# Mutating a minibinder against OBP12

The binder covers a largely helical surface of OBP12, an odorant-binding protein from the honeybee (Apis), where aromatic and aliphatic side chains lie alongside acidic and basic patches. The 69-residue minibinder meets it with two helices and a C-terminal loop. All structures and binding effects here are computed predictions, not measurements.

Target sequence: MLYNNLTIVIILIMCGVQNLRARSVNIFQDIADCVDRSNMTFHELKKLRDSSEARIKLINEEENFRNYGCFLACIWQQTGVMNGSELSTYNIAGIIEGQYHDDEDLKTFFHKIALTCEDDVHRKFLHVNDECDVALSFKLCMLKAMRNYP

Starting binder: MSKEAKKIKRKHEKKMEKIEKEKKKEMKPIEKAILENGDPEEQDDLILIGQIALEIKYNYLGLPPEDLE

The predicted pose of the binder on its target:
Amino acid sequence: MLYNNLTIVIILIMCGVQNLRARSVNIFQDIADCVDRSNMTFHELKKLRDSSEARIKLINEEENFRNYGCFLACIWQQTGVMNGSELSTYNIAGIIEGQYHDDEDLKTFFHKIALTCEDDVHRKFLHVNDECDVALSFKLCMLKAMRNYP
Amino acid sequence: MSKEAKKIKRKHEKKMEKIEKEKKKEMKPIEKAILENGDPEEQDDLILIGQIALEIKYNYLGLPPEDLE
């Protein structure tokens, strides 16, 4: 669903917010496009936002979450986390360095689990070009590594 | 859970709390604009999109430590 007039107004307001660049004027439309392309619904995304039960079902793979994988892939292709169906080790490392720049323990931890998960996903999908399953598998691997942190 | 693992988890939780405060601060004018200018039927969808946009800005991989019960 496209939000033509309201989306334009909100993008202009967000461009006036100090933490948003002029190049982010399309971010609302890009996210809405990813919802449409992935066959996710806003209802399903709100459920993941609002319900711990839904998030537990996600990590425990109790339902088919392929469409959420497609949504993640679409977002991550726009942000550089993915290039086509492949995870970008270089860009993921850069994101971790930036997000945790002030804490060496956090950087070391997230670099370790990200490299482990990138390797697992690469081996699992070596002969498969499926961005949706790649994205979902990486997300679940990272969440499981964080949940089970010793 | 080891002493080092508890320390890492605590550090991550503190950083996520700081990020959540910044996201809340930036989200307030966005919510206000949506509530003032949006059709009631679209407002919650647009709020979700705004939240996703801020998550991309502050937590590209979406990895909160306590999101699972």
């Amino acid at each position: 669903m496209l939000y033509n007039n309201l989306t334009i107004v909100i993008i202009l307001i967000m461009c006036g917010v100090q933490n948003l660049r002029a190049r982010s004027v399309n971010i609302f439309q890009d996210i809405a496009d990813c919802v449409d392309r992935s066959n996710m619904t806003f209802h399903e995304l709100k459920k993941l936002r609002d319900s711990s039960e839904a998030r537990i079902k996600l990590i425990n793979e109790e339902e088919n979450f392929r469409n959420y994988g497609c949504f993640l892939a679409c977002i991550w292709q726009q942000t550089g986390v993915m290039n086509g169906s492949e995870l970008s080790t270089y860009n993921i490392a850069g994101i971790i360095e930036g997000q945790y720049h002030d804490d060496e323990d956090l950087k070391t931890f997230f670099h370790k689990i990200a490299l482990t998960c990138e390797d697992d996903v690469h081996r699992k999908f070596l002969h498969v070009n499926d961005e949706c399953d790649v994205a979902l598998s990486f997300k679940l691997c990272m969440l499981k590594a964080m949940r089970n942190y010793p | 859970m080891s002493k080092e693992a508890k320390k890492i988890k605590r550090k991550h939780e503190k950083k996520m709390e700081k990020i959540e405060k910044e996201k809340k601060k930036e989200m307030k004018p966005i919510e206000k604009a949506i509530l003032e200018n949006g059709d009631p039927e679209e407002q919650d969808d647009l709020i979700l999109i705004g939240q996703i946009a801020l998550e991309i800005k502050y937590n590209y991989l979406g990895l909160p430590p306590e999101d699972l019960e």

Each trial is compared with the parent sequence, meaning the best design so far. Residues belong to the binder unless marked as the target's.

1. Can I order L46F without worrying about losing binding? Yes, binding is predicted to hold steady. In helix 2, Leu46 rests on target Tyr3 and Leu6, whereas Phe46 meets target Asn5, Leu6 and Val9, apparently an even exchange. The parent sequence stays.

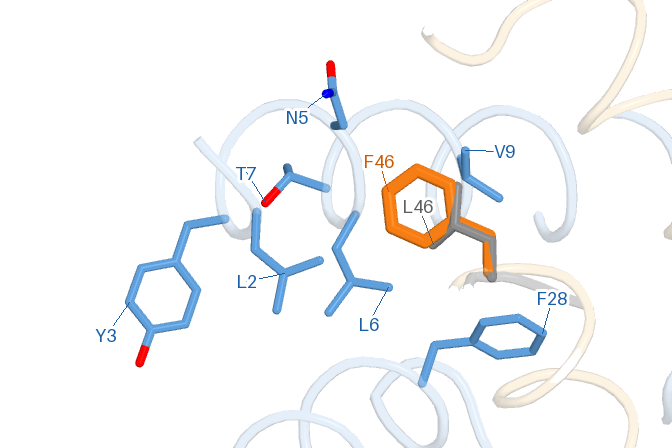
L46F near target Tyr3, Asn5, Leu6 and Val9, with the old side chain gray, the new one orange and target residues blue. Dashes in these pictures mark polar contacts in a single prediction; the text counts only contacts that most of the models share.

2. Is A53I+Y58W better, worse or a tie? Worse in predicted binding, so it is dropped. In helix 2, Ala53 sits against target Ile27, while Ile53 meets target Cys15, Phe28 and Ile31. Either ring at 58 only grazes target Gln99. Branching at 53 may crowd a close fit, but neither mutation is tested alone.

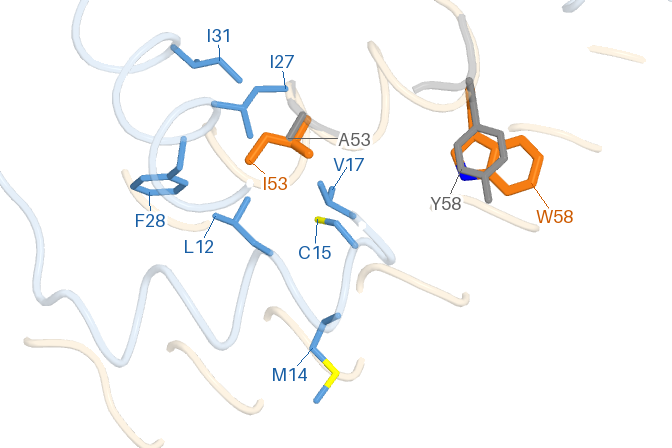
A53I+Y58W, with target Cys15, Ile27, Phe28 and Ile31.

3. Does I34H+D44W hurt or help? It hurts predicted binding badly and is discarded. Position 34 in helix 1 has no lasting contact either way. In helix 2, Trp44 still touches target Lys46 but cannot form Asp44's salt bridge. The binder shifts and Asp45 loses its bridge to that lysine too, so lost charge pairing may contribute.

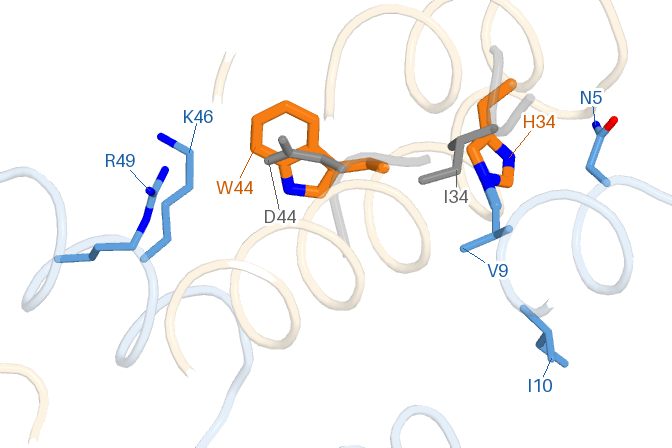
I34H+D44W, with target Val9, Ile10, Lys46 and Arg49.

4. Does E55D+L68M disrupt association with the target? No, modelled association is promoted, and this becomes the parent sequence. In helix 2, Glu55 has no stable partner, but Asp55 forms a salt bridge with target Arg49. In the loop, Met68 keeps leucine's contact with target Arg55 and adds target Leu143. Either gain could outweigh the lost bridge between Asp45 and target Lys46.

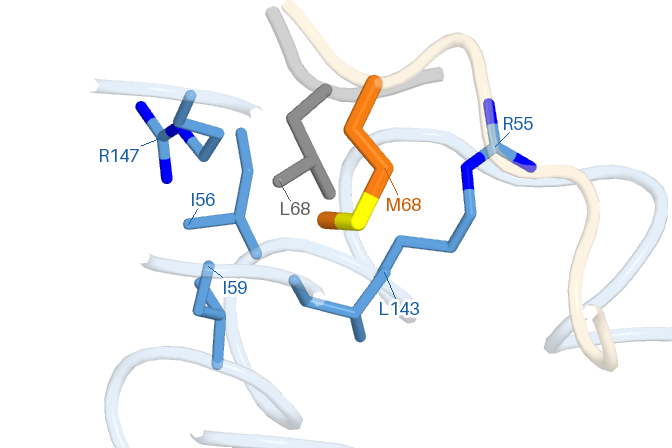
L68M, with target Arg55, Ile59 and Leu143.

5. Can I order G38W+I52Y without risking binding? No, predicted binding drops sharply, so the parent sequence stays. Between the helices, Gly38 skims target Leu6, while Trp38 lies on target Met14. In helix 2, Ile52 meets target Ile31 and Phe71; Tyr52 trades the former for target Leu45 and Arg49. The binder moves, suggesting that one or both rings fit poorly.

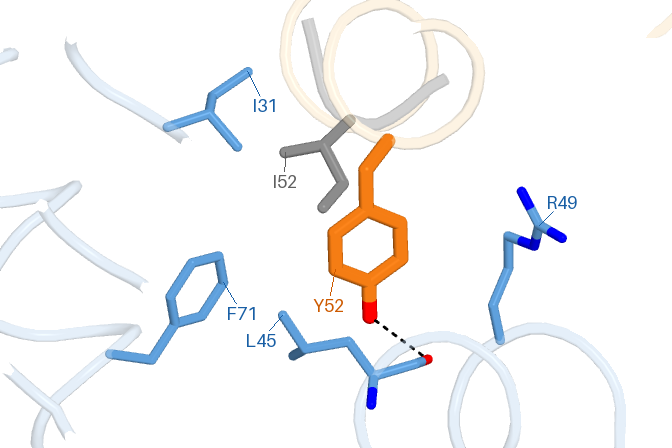
I52Y, with target Ile31, Leu45, Arg49 and Phe71.

6. Which tag fits K15L+L48F: better, worse or tie? A predicted tie, so neither is kept. In helix 1, Leu15 still touches target Tyr100 but loses lysine's salt bridge to target Asp102 and hydrogen bond to the target Gln99 backbone. In helix 2, Phe48 keeps leucine's contacts with target Phe42, Leu45 and Lys46 and adds target Arg49, so a ring seems to fit.

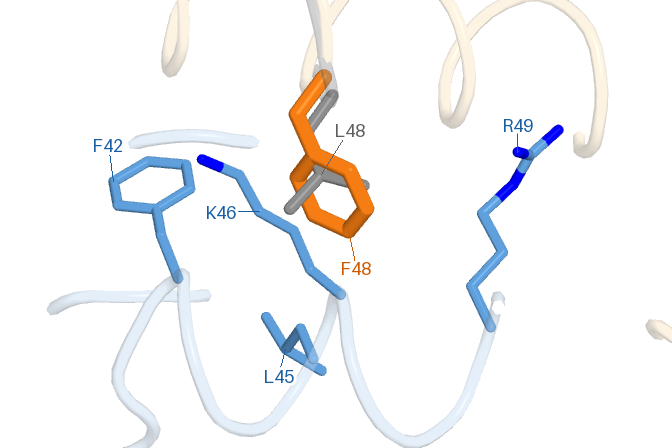
L48F, with target Phe42, Leu45, Lys46 and Arg49.

7. Does K9T+E66Y help or hurt binding? Neither, by prediction, and the parent sequence stands. Lys9 in helix 1 and Glu66 in the loop lack steady partners, as does Thr9, while Tyr66 only brushes target Arg49 and Leu143. Little seems to be at stake here.

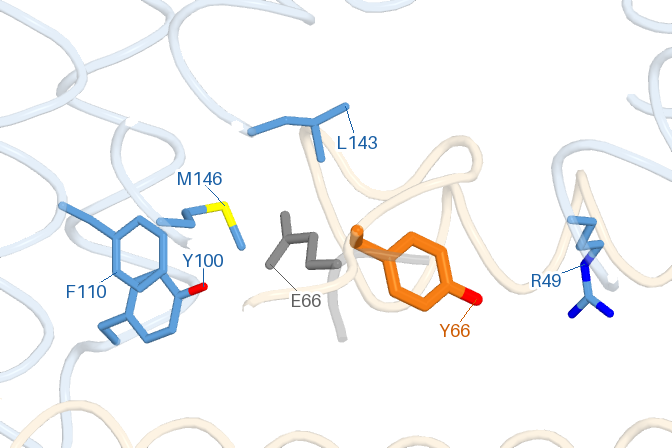
E66Y, with target Arg49, Leu143 and Met146.

8. Does I49Y+L54F disrupt association? Yes, modelled association is disrupted, and the pair is dropped. In helix 2, Ile49 nestles among target Phe28, Ile31, Ala32 and Phe42. Tyr49 keeps these and hydrogen-bonds to the target Phe28 backbone, but the binder shifts and Ile52 leaves target Ile31 and Phe71. Position 54 has no steady contact either way, making bulk at 49 the likelier cause.

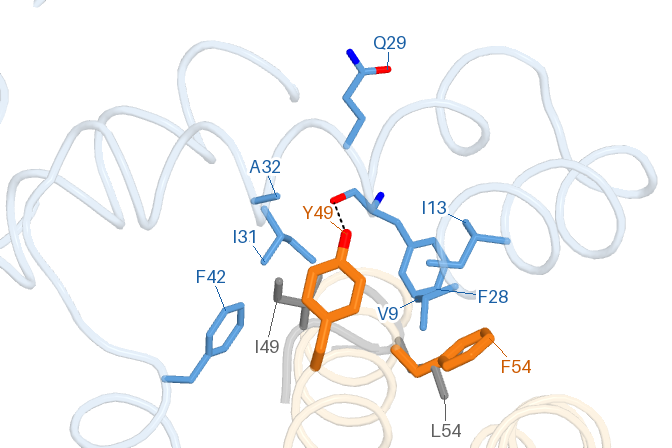
I49Y+L54F, with target Phe28, Ile31, Ala32 and Phe42.

9. Can I order E42G+Y60F and keep binding? Yes, it is expected to hold steady, leaving the parent sequence unchanged. Neither residue at 42 in helix 2 holds a contact. In the loop, Tyr60 touches target Ile95 and bonds through its backbone to target Trp76. With the binder repositioned, Phe60 meets target Ile96, Tyr100, Phe110 and Met142, apparently a comparable hydrophobic seat.

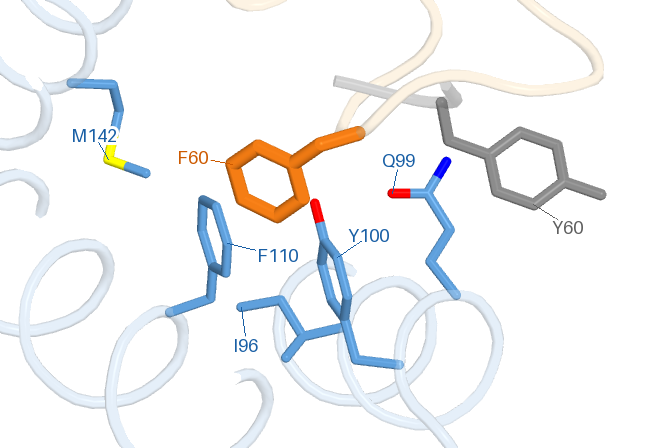
Y60F, with the old binder overlaid on the new pose, near target Ile96, Tyr100, Phe110 and Met142.

10. Is M16T+I49P better, worse or tied? Far worse by prediction, and it is discarded. Met16 in helix 1 only grazes target Gln99 and Tyr100, whereas Ile49 occupies the patch around target Phe28. The variant cannot be placed reliably, so its contacts are unknown. Proline lacks a backbone amide hydrogen and may break helix 2, though its effect is not isolated.

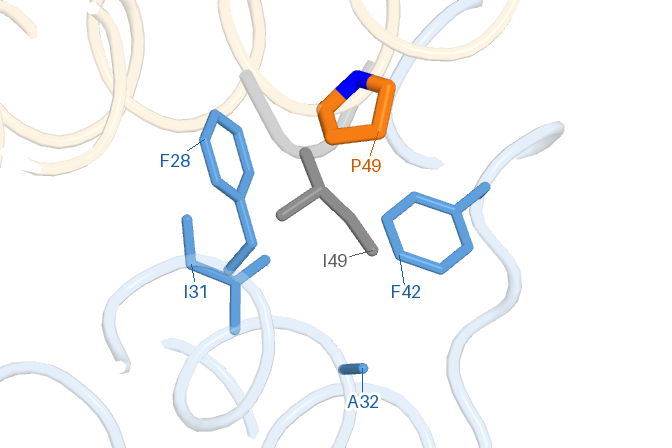
I49P, with target Phe28, Ile31, Ala32 and Phe42.

11. Does Q51R+K57A hurt or help? Neither, in the model, so neither mutation is retained. In helix 2, Arg51 touches target Arg49 as Gln51 does, but brings like charges together. Lys57 lies against target Val17 and Leu20, while Ala57 touches target Arg23 and bonds to it through the backbone. Gains and losses may cancel.

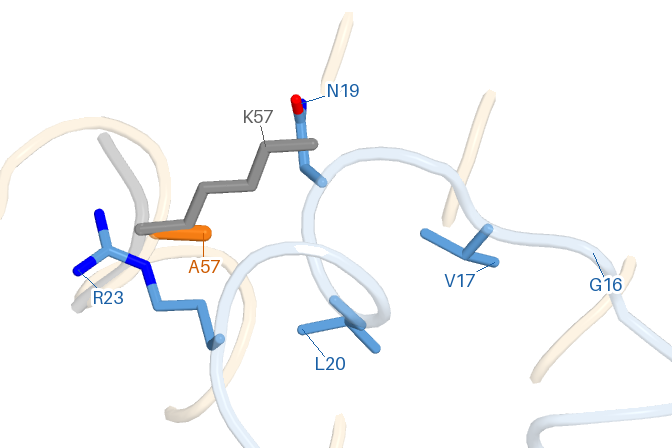
K57A, with target Val17, Leu20 and Arg23.

12. Does A33S disrupt association? No, predicted association is essentially unaffected, and the parent sequence stays. Ala33 in helix 1 hardly reaches target Leu6, Val9 and Ile13, and Ser33 makes no lasting contact, so there is probably little to lose.

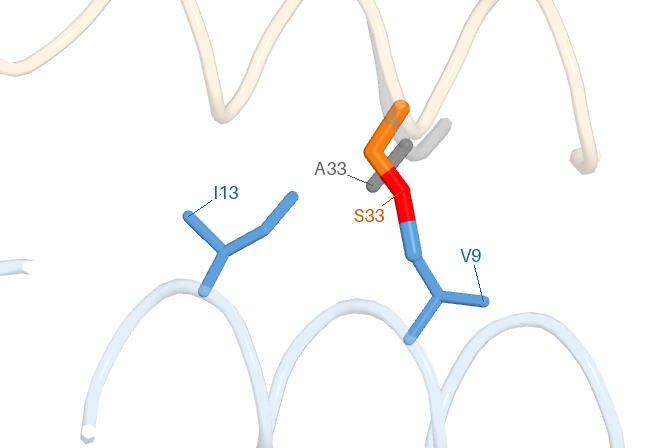
A33S, with target Val9 and Ile13.

13. Can I order K11N+L48Q without losing binding? Yes, computed binding is about level, though the pair is not carried forward. In helix 1, Asn11 replaces lysine's salt bridges to target Asp103 and Asp105 with a hydrogen bond to the former. Gln48 loses leucine's contact with target Leu45 but hydrogen-bonds to target Arg49. The new polar bonds may compensate.

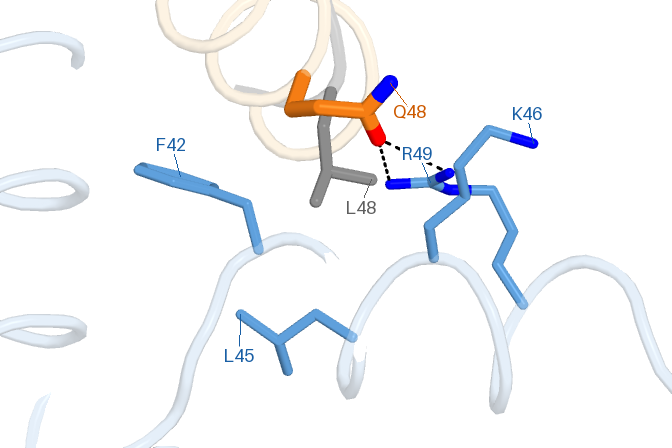
L48Q, with target Phe42, Leu45, Lys46 and Arg49.

14. Is K15L alone better, worse or a tie? A predicted tie, so Lys15 stays. Leucine again keeps target Tyr100 while giving up target Gln99, Asp102 and Leu106. Lysine's polar bonds may be worth little overall, perhaps because water competes for them.

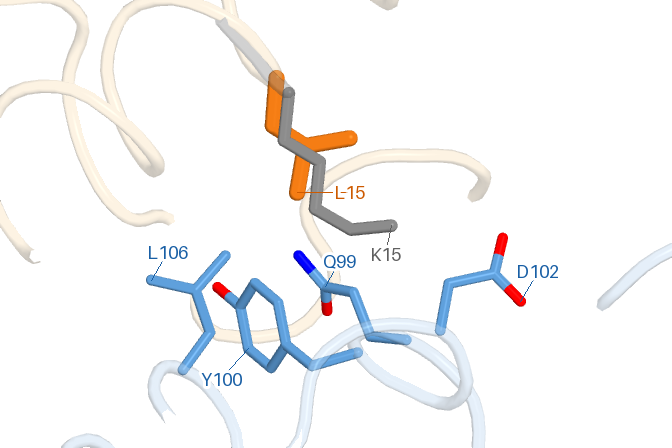
K15L, with target Gln99, Tyr100, Asp102 and Leu106.

15. Does L61F+E69N hurt or help? It helps predicted binding and becomes the parent sequence. In the loop, Leu61 touches target Val81, whereas Phe61 settles among target Trp76, Ile92, Ile95 and Phe138, keeping its backbone bond to target Lys139. Neighbouring Tyr60 gains packing too. Asn69 rests on target Arg147, which Glu69 only skims. Filling the hydrophobic pocket is a plausible cause, but the mutations are not separated.

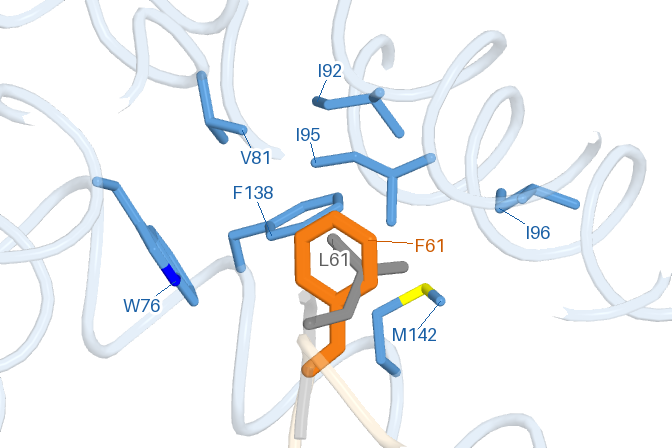
L61F, with target Trp76, Val81, Ile92, Ile95 and Phe138.

16. Does P64D disrupt association? No, computed association is promoted, and Asp64 joins the parent sequence. In the loop, Pro64 only brushes target Arg55, Leu143 and Met146. Asp64 forms a salt bridge with that arginine as Glu66 loses its own, and the Gly62 backbone bonds to it as well. An acid may simply be better placed at 64.

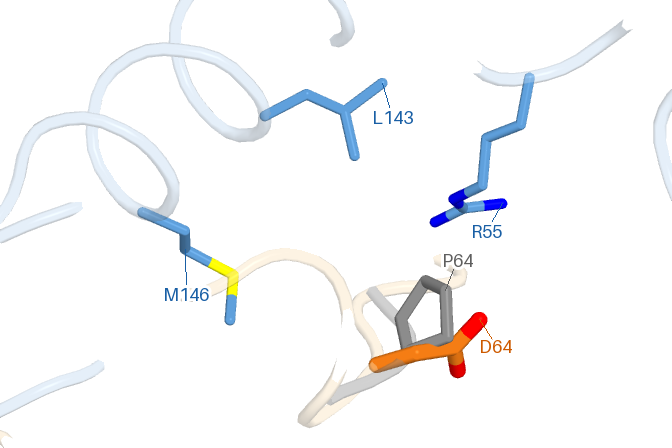
P64D, with target Arg55, Leu143 and Met146.

17. Can I order D45M+Y60N without worrying about binding? Yes, it is predicted to hold steady, and the parent sequence stays. In helix 2, Met45 touches target Phe42 just as Asp45 does. In the loop, Asn60 loses tyrosine's packing against target Trp76 and Val81 but hydrogen-bonds to target Trp76 and Thr79, which may make up for the ring.

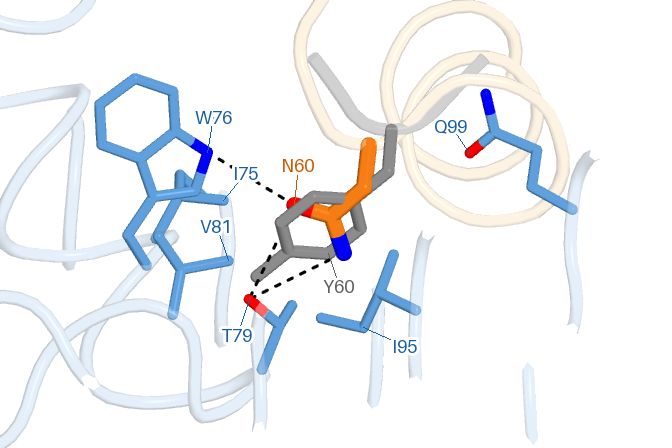
Y60N, with target Trp76, Thr79, Val81 and Ile95.

The best design comes from trial 16 and carries E55D+L61F+P64D+L68M+E69N. It is predicted to bind far better than the start, with a confidently modelled interface.

Final sequence: MSKEAKKIKRKHEKKMEKIEKEKKKEMKPIEKAILENGDPEEQDDLILIGQIALDIKYNYFGLDPEDMN

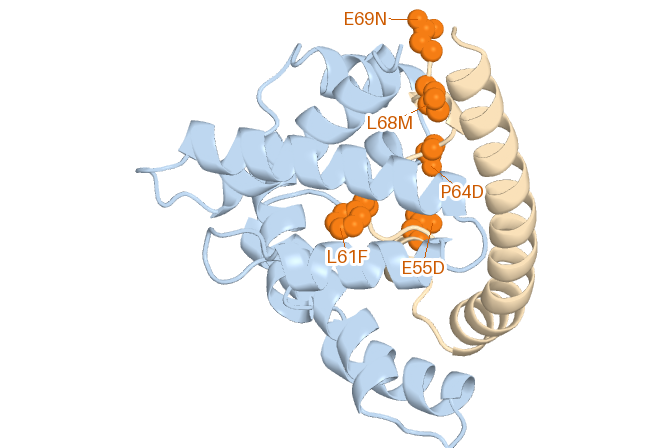
The final complex, with the target pale blue, the binder pale orange and side chains that differ from the start as orange spheres.

The predictions favor a compact hydrophobic face on helix 2, with Ile49, Ile52, Ala53 and Ile56 covering the patch around target Ile27, Phe28 and Ile31. In the loop, they favor an aromatic ring at 61 near target Trp76 and Phe138, with nonpolar Leu63 and Met68 against target Met146. Acids at 55 and 64 complement target Arg49 and Arg55, respectively, although only P64D shows its benefit in isolation.

Helix 1 lysines face the target's acidic patch, but positions 11 and 15 accept the neutral replacements tried, and 48 and 60 take either aromatic or polar side chains. The predictions argue against proline within helix 2, extra bulk at 49, 52 or 53, and trading Asp44's charge for a large ring, with each warning inferred from paired mutations.